# Substitutions in a minibinder directed at glutathione-dependent formaldehyde-activating GFA

The target was glutathione-dependent formaldehyde-activating GFA from Pseudomonadota.

Target sequence: MPKITGRCLCGAVHYESDAEPVMVAACHCTTCQKNTGSAFSLNVVMPTGSVTIHGDSLKTYAEQADDAAEPFYRSFCTQCGSPITGQGAAYPGIMFIKAGTLDDPSWVKPDMHLWCSEKQPWLQIVDTGKQCQAGPE

Starting minibinder sequence: DREESEFIARLIRRLRRFLDRGDAEGAVAMAEWMEMSTRDLRELVRRLEELARSLRDPAARRIVERLIRRLRRRLQ

Modelled complex:
Amino acid sequence: MPKITGRCLCGAVHYESDAEPVMVAACHCTTCQKNTGSAFSLNVVMPTGSVTIHGDSLKTYAEQADDAAEPFYRSFCTQCGSPITGQGAAYPGIMFIKAGTLDDPSWVKPDMHLWCSEKQPWLQIVDTGKQCQAGPE
Amino acid sequence: DREESEFIARLIRRLRRFLDRGDAEGAVAMAEWMEMSTRDLRELVRRLEELARSLRDPAARRIVERLIRRLRRRLQ
């Protein structure tokens, strides 16, 4: 498997992994829209221990939604703002890399689309990924 | 549901690949994703039981059997 590498916009935070991705998921929820400043987040799902992240400017925001039993942790670079990773405490064995931070994103194709009920109406999904109304079904 | 059955089949193939390589960490992560991402848990369990019967490696079989037990508890 090719090595996965990526970095934030300014380069202060960077990461690598030799592991094969578990899944690729696009999330259309409004929280992901706010977190990324985009119409959706595109995530590479990885085993938690498989990604080594470097950089002193990495910071984690603990998101606690009113209707969630466990927090969701979102990391970003404090120098440039790039969102880097996500992890839900409910599923500690998996973590998410924001696909836009990959050095080579050309292999990324969604296996699924989450929260299509909140998808921007102009966006047309043309890939074969599973489309879910809400979270993973 | 044909879409869900095809999705489950893709997940099973990916899990099998992690197991065949001896990548236990990847297999466990895949199992977590499978539990979170599938709608038809009865079909998932059925397919996992078929997979477990085909596995020759006891360590790989134990990973799959643990996932099956977890899913059966949710179905009760």

All structures and effects on binding were predicted computationally rather than measured.

## E32R/S37T

E32R/S37T gave a better predicted binder than the starting design. In binder helix 2, E32 had contacted target Y91 and hydrogen-bonded to the target G93 backbone, whereas R32 only grazed target P92 and G93. T37 kept the serine's contact with target M112 and backbone hydrogen bond to target K130, and also reached target P136, plausibly through its added methyl group. Elsewhere, binder R10 gained a salt bridge to target D111. Both substitutions were carried into the reference, the best design so far.

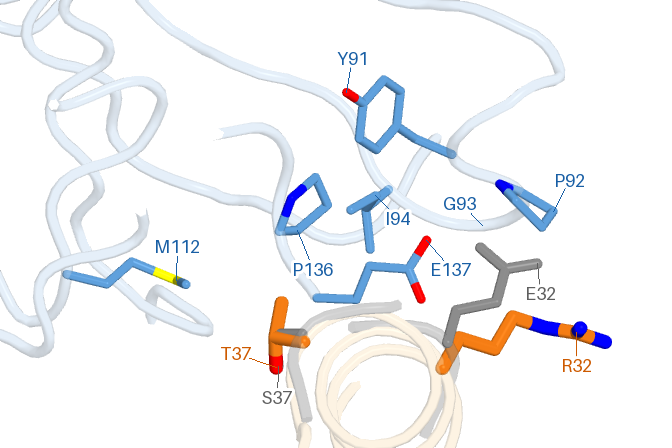
S37T and E32R near target Y91, G93, M112 and P136, with old side chains gray, new ones orange and target residues blue. These views use one predicted model apiece and draw its polar contacts as dashes; only those that persist from model to model count as bonds in the text.

## W33R/M36I

Of the reference and the W33R/M36I variant, the reference was by far the better predicted binder. Binder W33 had covered target V22, M23, A25, V45, I94, F96 and M112, while M36 lay against target Y91 and I94. The variant could not be placed reliably, possibly because this hydrophobic patch accommodates a charge poorly.

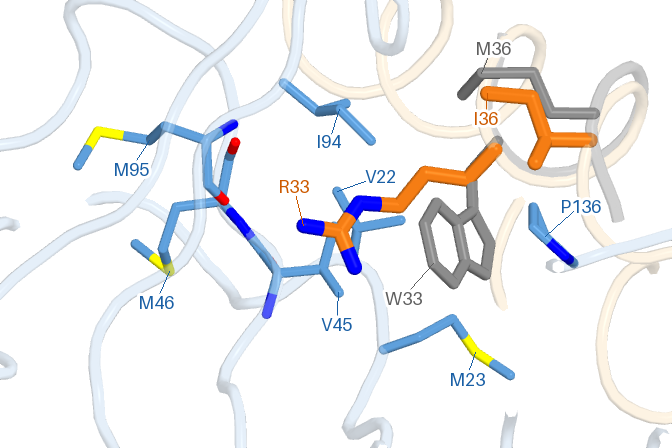
W33R and M36I laid onto the earlier pose, near target V22, M23, V45 and I94.

## E3Q/R21Y

Carrying E3Q/R21Y, the modelled complex appeared less stable than the reference. In binder helix 1, Q3 preserved the glutamate's contacts with target K130 and Q131 and added a hydrogen bond to the target G129 backbone. Y21 replaced a salt bridge to target E20 with packing and a hydrogen bond, so lost charge pairing may have contributed.

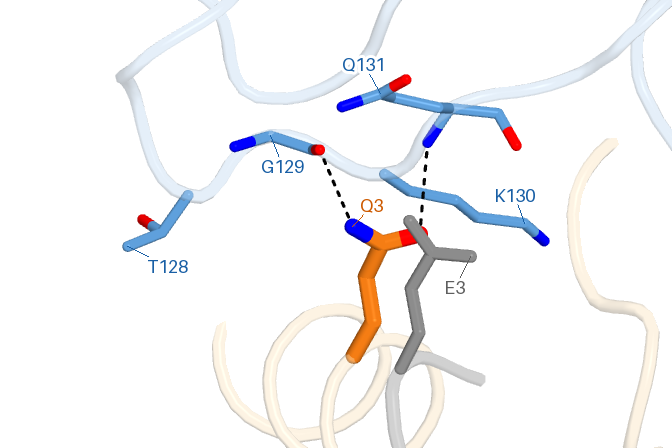
E3Q beside target T128, G129, K130 and Q131.

## F7Q/A29G

When F7Q/A29G was introduced into the reference, predicted binding was greatly weakened. Binder F7 had rested against target M23, M112 and K130, and A29 against target P47. No dependable arrangement emerged for the variant. Both substitutions removed nonpolar surface, and glycine may also have destabilized helix 2.

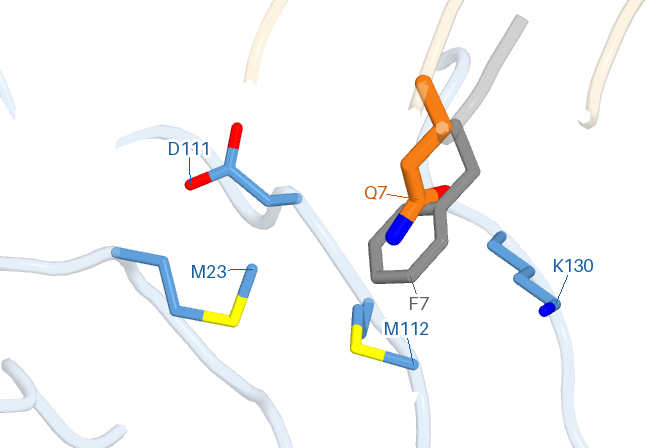
F7Q with target M23, D111, M112 and K130.

## E4D/A29V/M30V

E4D/A29V/M30V was expected to lower affinity sharply. The shorter D4 lost the salt bridge to target K130. V29 gave up target P47 for marginal contacts nearby, and V30 retained target V22 but not M23. The β-branched valines may have fitted this helical face poorly.

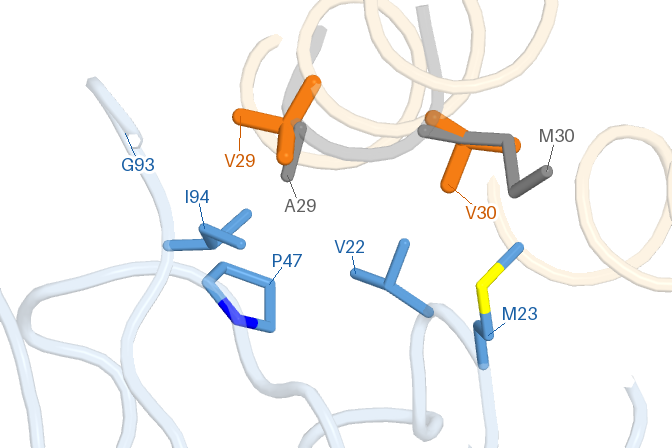
A29V and M30V near target V22, M23 and P47.

## L11I/R32I

L11I/R32I left the binder's predicted hold on the target about as it was. I11 touched target M23 as leucine had, and I32 lay against target Y91, G93 and I94, where arginine had made little contact. Binder R10 lost its salt bridge to target D111, perhaps offsetting that gain. Neither substitution was retained.

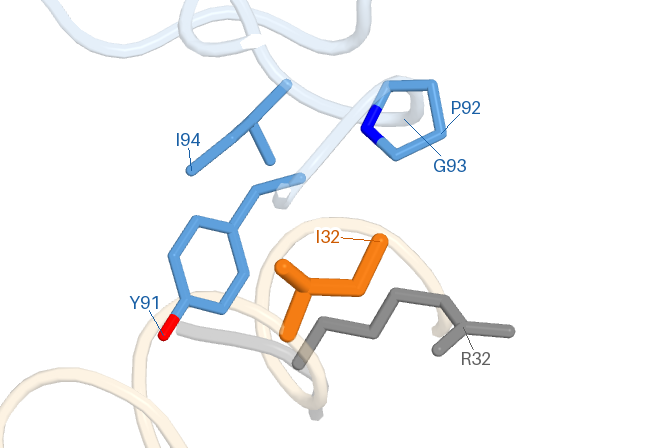
R32I beside target Y91, P92, G93 and I94.

## E4W/F7W/A29H

E4W/F7W/A29H gave a far worse predicted binder, with no reliable placement. The design replaced the salt-bridge partner of target K130 and enlarged the residues facing target M112 and P47. Crowding was a plausible cause, but could not be assigned to any one position.

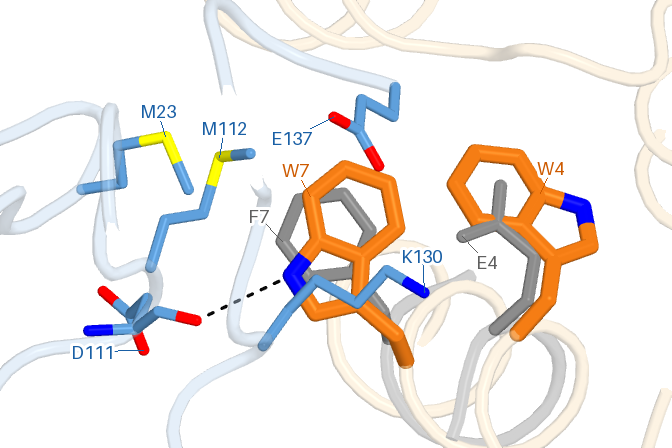
F7W and E4W near target M23, M112 and K130.

## E4A/L11A

Between the reference and E4A/L11A, the prediction favored the reference. A4 could not form the salt bridge to target K130, and A11 scarcely reached target M23, against which leucine had rested. The pairing of binder R10 with target D111 also disappeared. Any of these losses may have mattered.

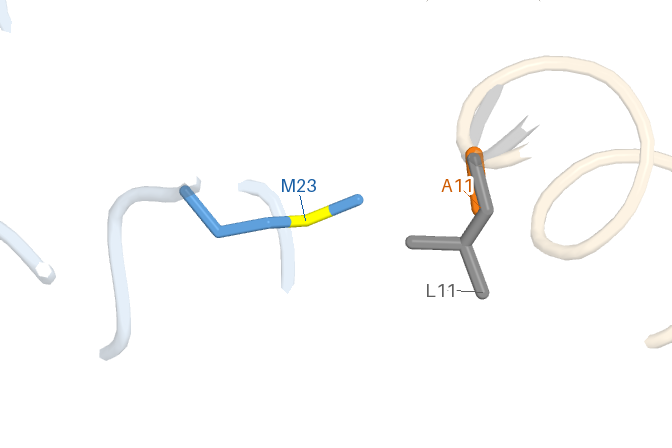
L11A beside target M23.

## L11M/A29M

With L11M/A29M, the modelled complex appeared less stable than the reference. M11 kept target M23 and added D111, while M29 kept target P47 and added G93. However, binder R14 and M30 lost contact with target M23, and binder W33 with target A25, suggesting that the longer side chains disturbed neighboring packing.

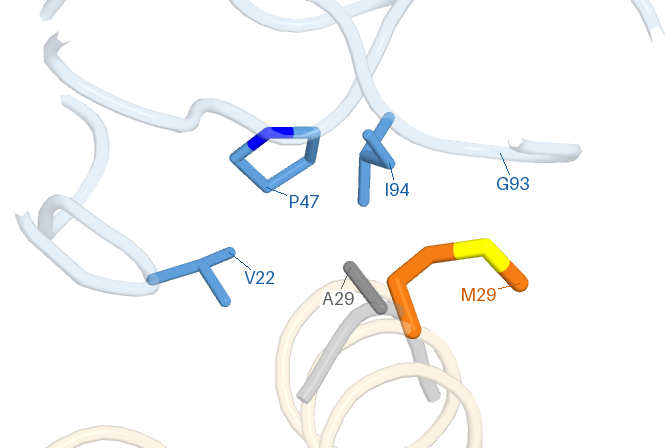
A29M with target V22, P47, G93 and I94.

## F7Y/M30R

Introducing F7Y/M30R severely weakened predicted binding, and the binder's position became uncertain. Y7 added a hydroxyl to the ring that had faced target M23, M112 and K130, and R30 put a charge where methionine had met target V22 and M23. Either polar group could have been costly to bury.

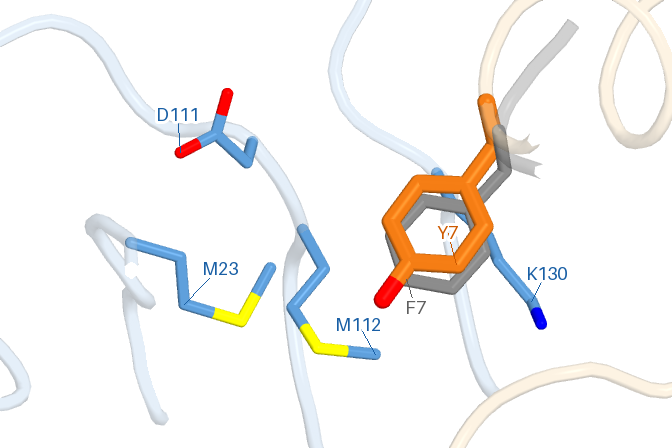
F7Y with target M23, D111, M112 and K130.

## R14H/R17G/A29D

R14H/R17G/A29D was expected to reduce affinity greatly. Binder R14 and R17 had formed salt bridges to target D111 and E20, respectively. In a shifted pose, H14 met target E20, V22 and P47, G17 made no lasting contact, and position 29 moved from target P47 to P92 and G93. Losing positive charge opposite these acidic residues may have driven the shift.

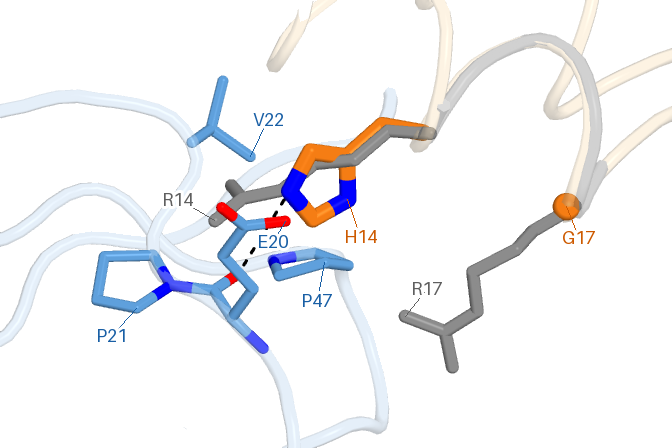
R14H and R17G near target E20, V22 and P47, with the old binder laid onto the new pose.

## E3R/T38S

E3R/T38S left the computed hold on the target looser. R3 stayed against target K130 but hydrogen-bonded to the backbone of target G129 instead of Q131. Binder loop residue 38 only brushed target K130 in either form. Repulsion between R3 and that lysine was a possible cause, as was the loss of some packing at binder M30, W33 and M36.

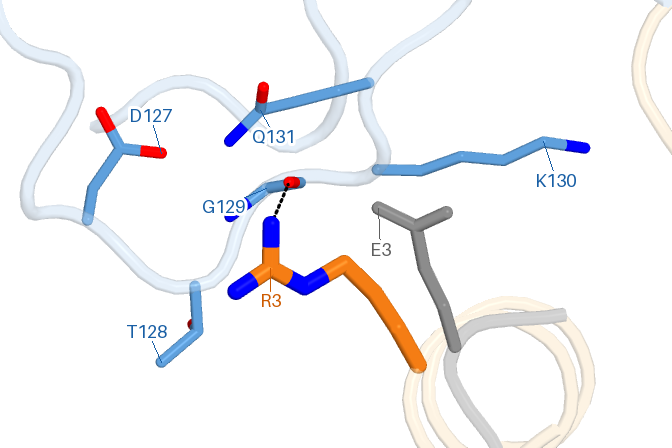
E3R beside target G129, K130 and Q131.

## W33A/R46E

W33A/R46E gave a better predicted binder and became the reference. A33 surrendered the tryptophan's extensive hydrophobic contacts and only grazed target V22 and M23. Position 46, in binder helix 3, had no persistent contact before or after. Binder T37 newly reached target M23 and binder R39 reached target E137, but binder F7, R14 and M30 lost target M23. These exchanges did not readily explain the improvement.

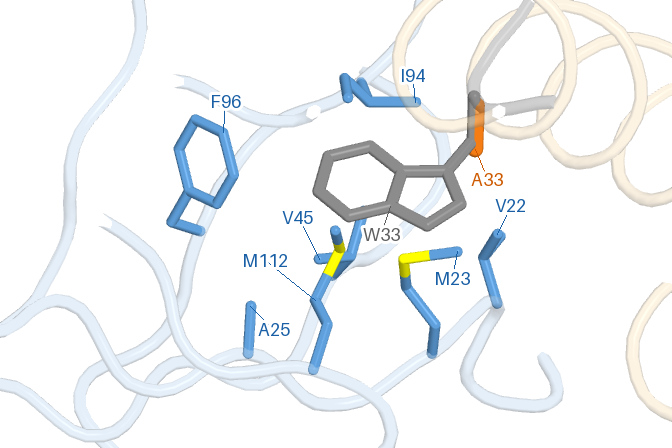
W33A with target V22, M23, A25, V45, I94, F96 and M112.

## R17Y/F18E/R21H

Of the new reference and R17Y/F18E/R21H, the reference was predicted to bind far better. Binder R17 and R21 had formed salt bridges to target E20, with F18 resting against the same residue. The variant had no trustworthy pose, plausibly because it removed both positive charges and set a carboxylate opposite that glutamate.

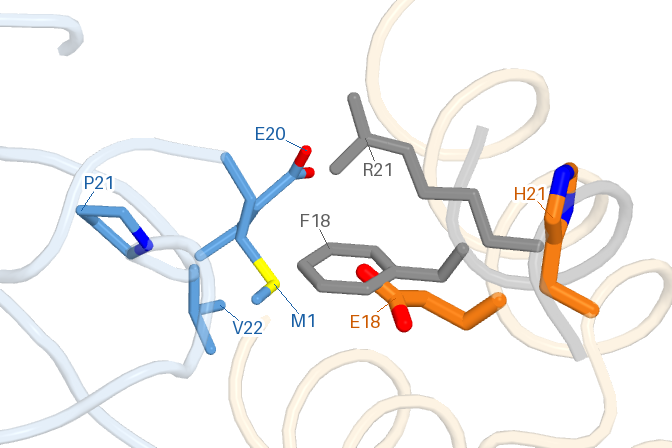
F18E and R21H near target E20, P21 and V22.

## F7N/R32M/M36A

Carrying F7N/R32M/M36A, the modelled complex appeared much less stable. N7 kept target K130 but lost D111 and M112, and A36 kept target Y91 but lost I94. Binder T37 also lost its backbone hydrogen bond to target K130. Broader packing by M32, along target Y91 to I94, evidently did not compensate.

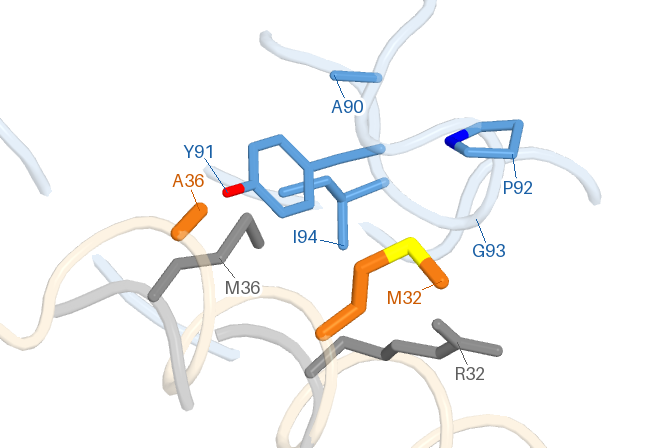
M36A and R32M beside target Y91, P92, G93 and I94.

## R13A/L19A/M36W

When R13A/L19A/M36W was introduced, predicted binding improved, and all three substitutions entered the reference. W36 kept the methionine's contacts with target Y91 and I94 and extended to target F96, L114 and P136. Binder positions 13 and 19 had no stable contacts in either design. The broad indole ring on this nonpolar surface was therefore the likeliest contributor, although it was not tested alone. The gain came despite binder R17 losing its salt bridge to target E20.

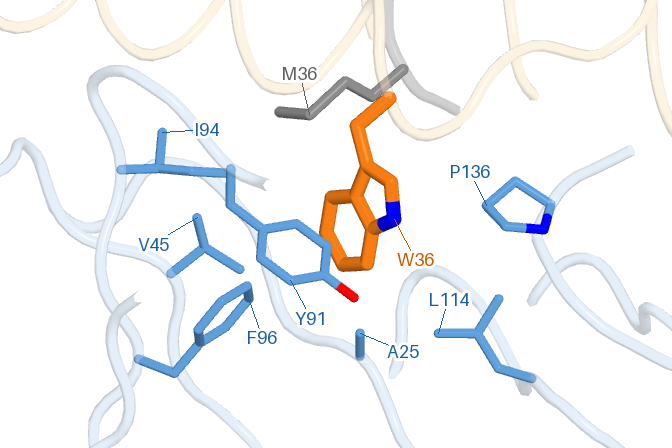
M36W among target Y91, I94, F96, L114 and P136.

## L11E/F18E

L11E/F18E was expected to lower affinity steeply, and no reliable complex was obtained. In the reference, L11 no longer made steady contact with the target, while F18 lay against target E20. The new carboxylates may have been repelled by acidic target residues or have disrupted the binder's own packing.

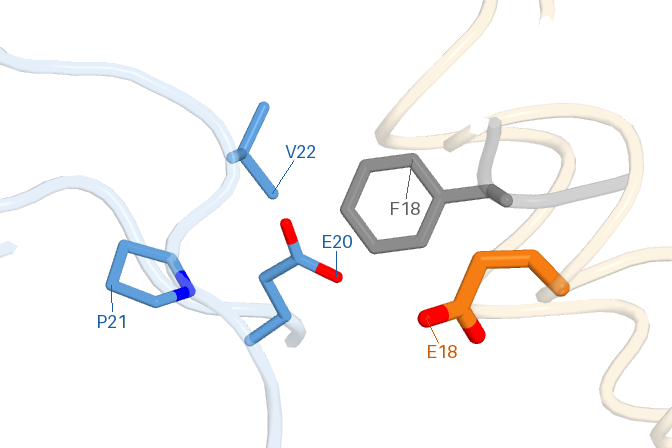
F18E beside target E20, P21 and V22.

## The combined design: R13A/L19A/E32R/W33A/M36W/S37T/R46E

The best design overall had a confidently modelled interface and was predicted to bind far better than the starting design.

Final sequence: DREESEFIARLIARLRRFADRGDAEGAVAMARAMEWTTRDLRELVERLEELARSLRDPAARRIVERLIRRLRRRLQ

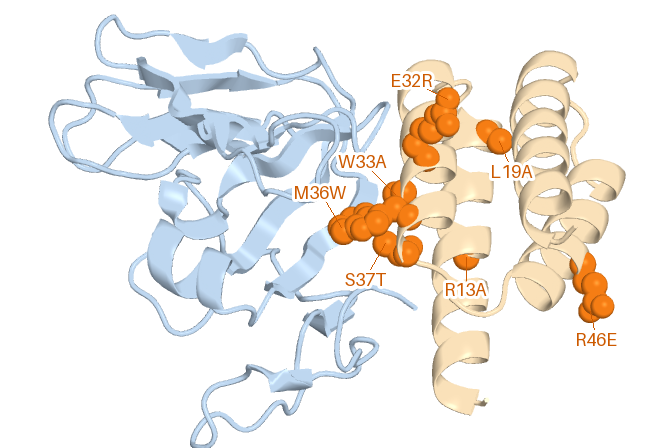
The whole final complex, with the target pale blue, the binder pale orange and side chains that differ from the start as orange spheres.

The predictions favored a nonpolar center formed by binder helices 1 and 2. This comprised phenylalanine at 7 against target M23 and M112, alanine at 29 against target P47, methionine at 30 against target V22, and tryptophan at 36 against target Y91, I94, F96, L114 and P136. Threonine at 37 combined nonpolar packing with a backbone hydrogen bond to target K130, and alanine sufficed at 33.

Around this center, the predictions favored complementary charges: glutamates at binder 3 and 4 beside target K130, arginine at 14 for target D111, and arginine at 21, with phenylalanine at 18, for target E20. They disfavored designs that replaced binder F7 or A29, put arginine at 30 or 33, placed glutamate at 18, or removed the arginines facing target E20 and D111. Because substitutions were always made in combination, these preferences for individual positions remained inferences.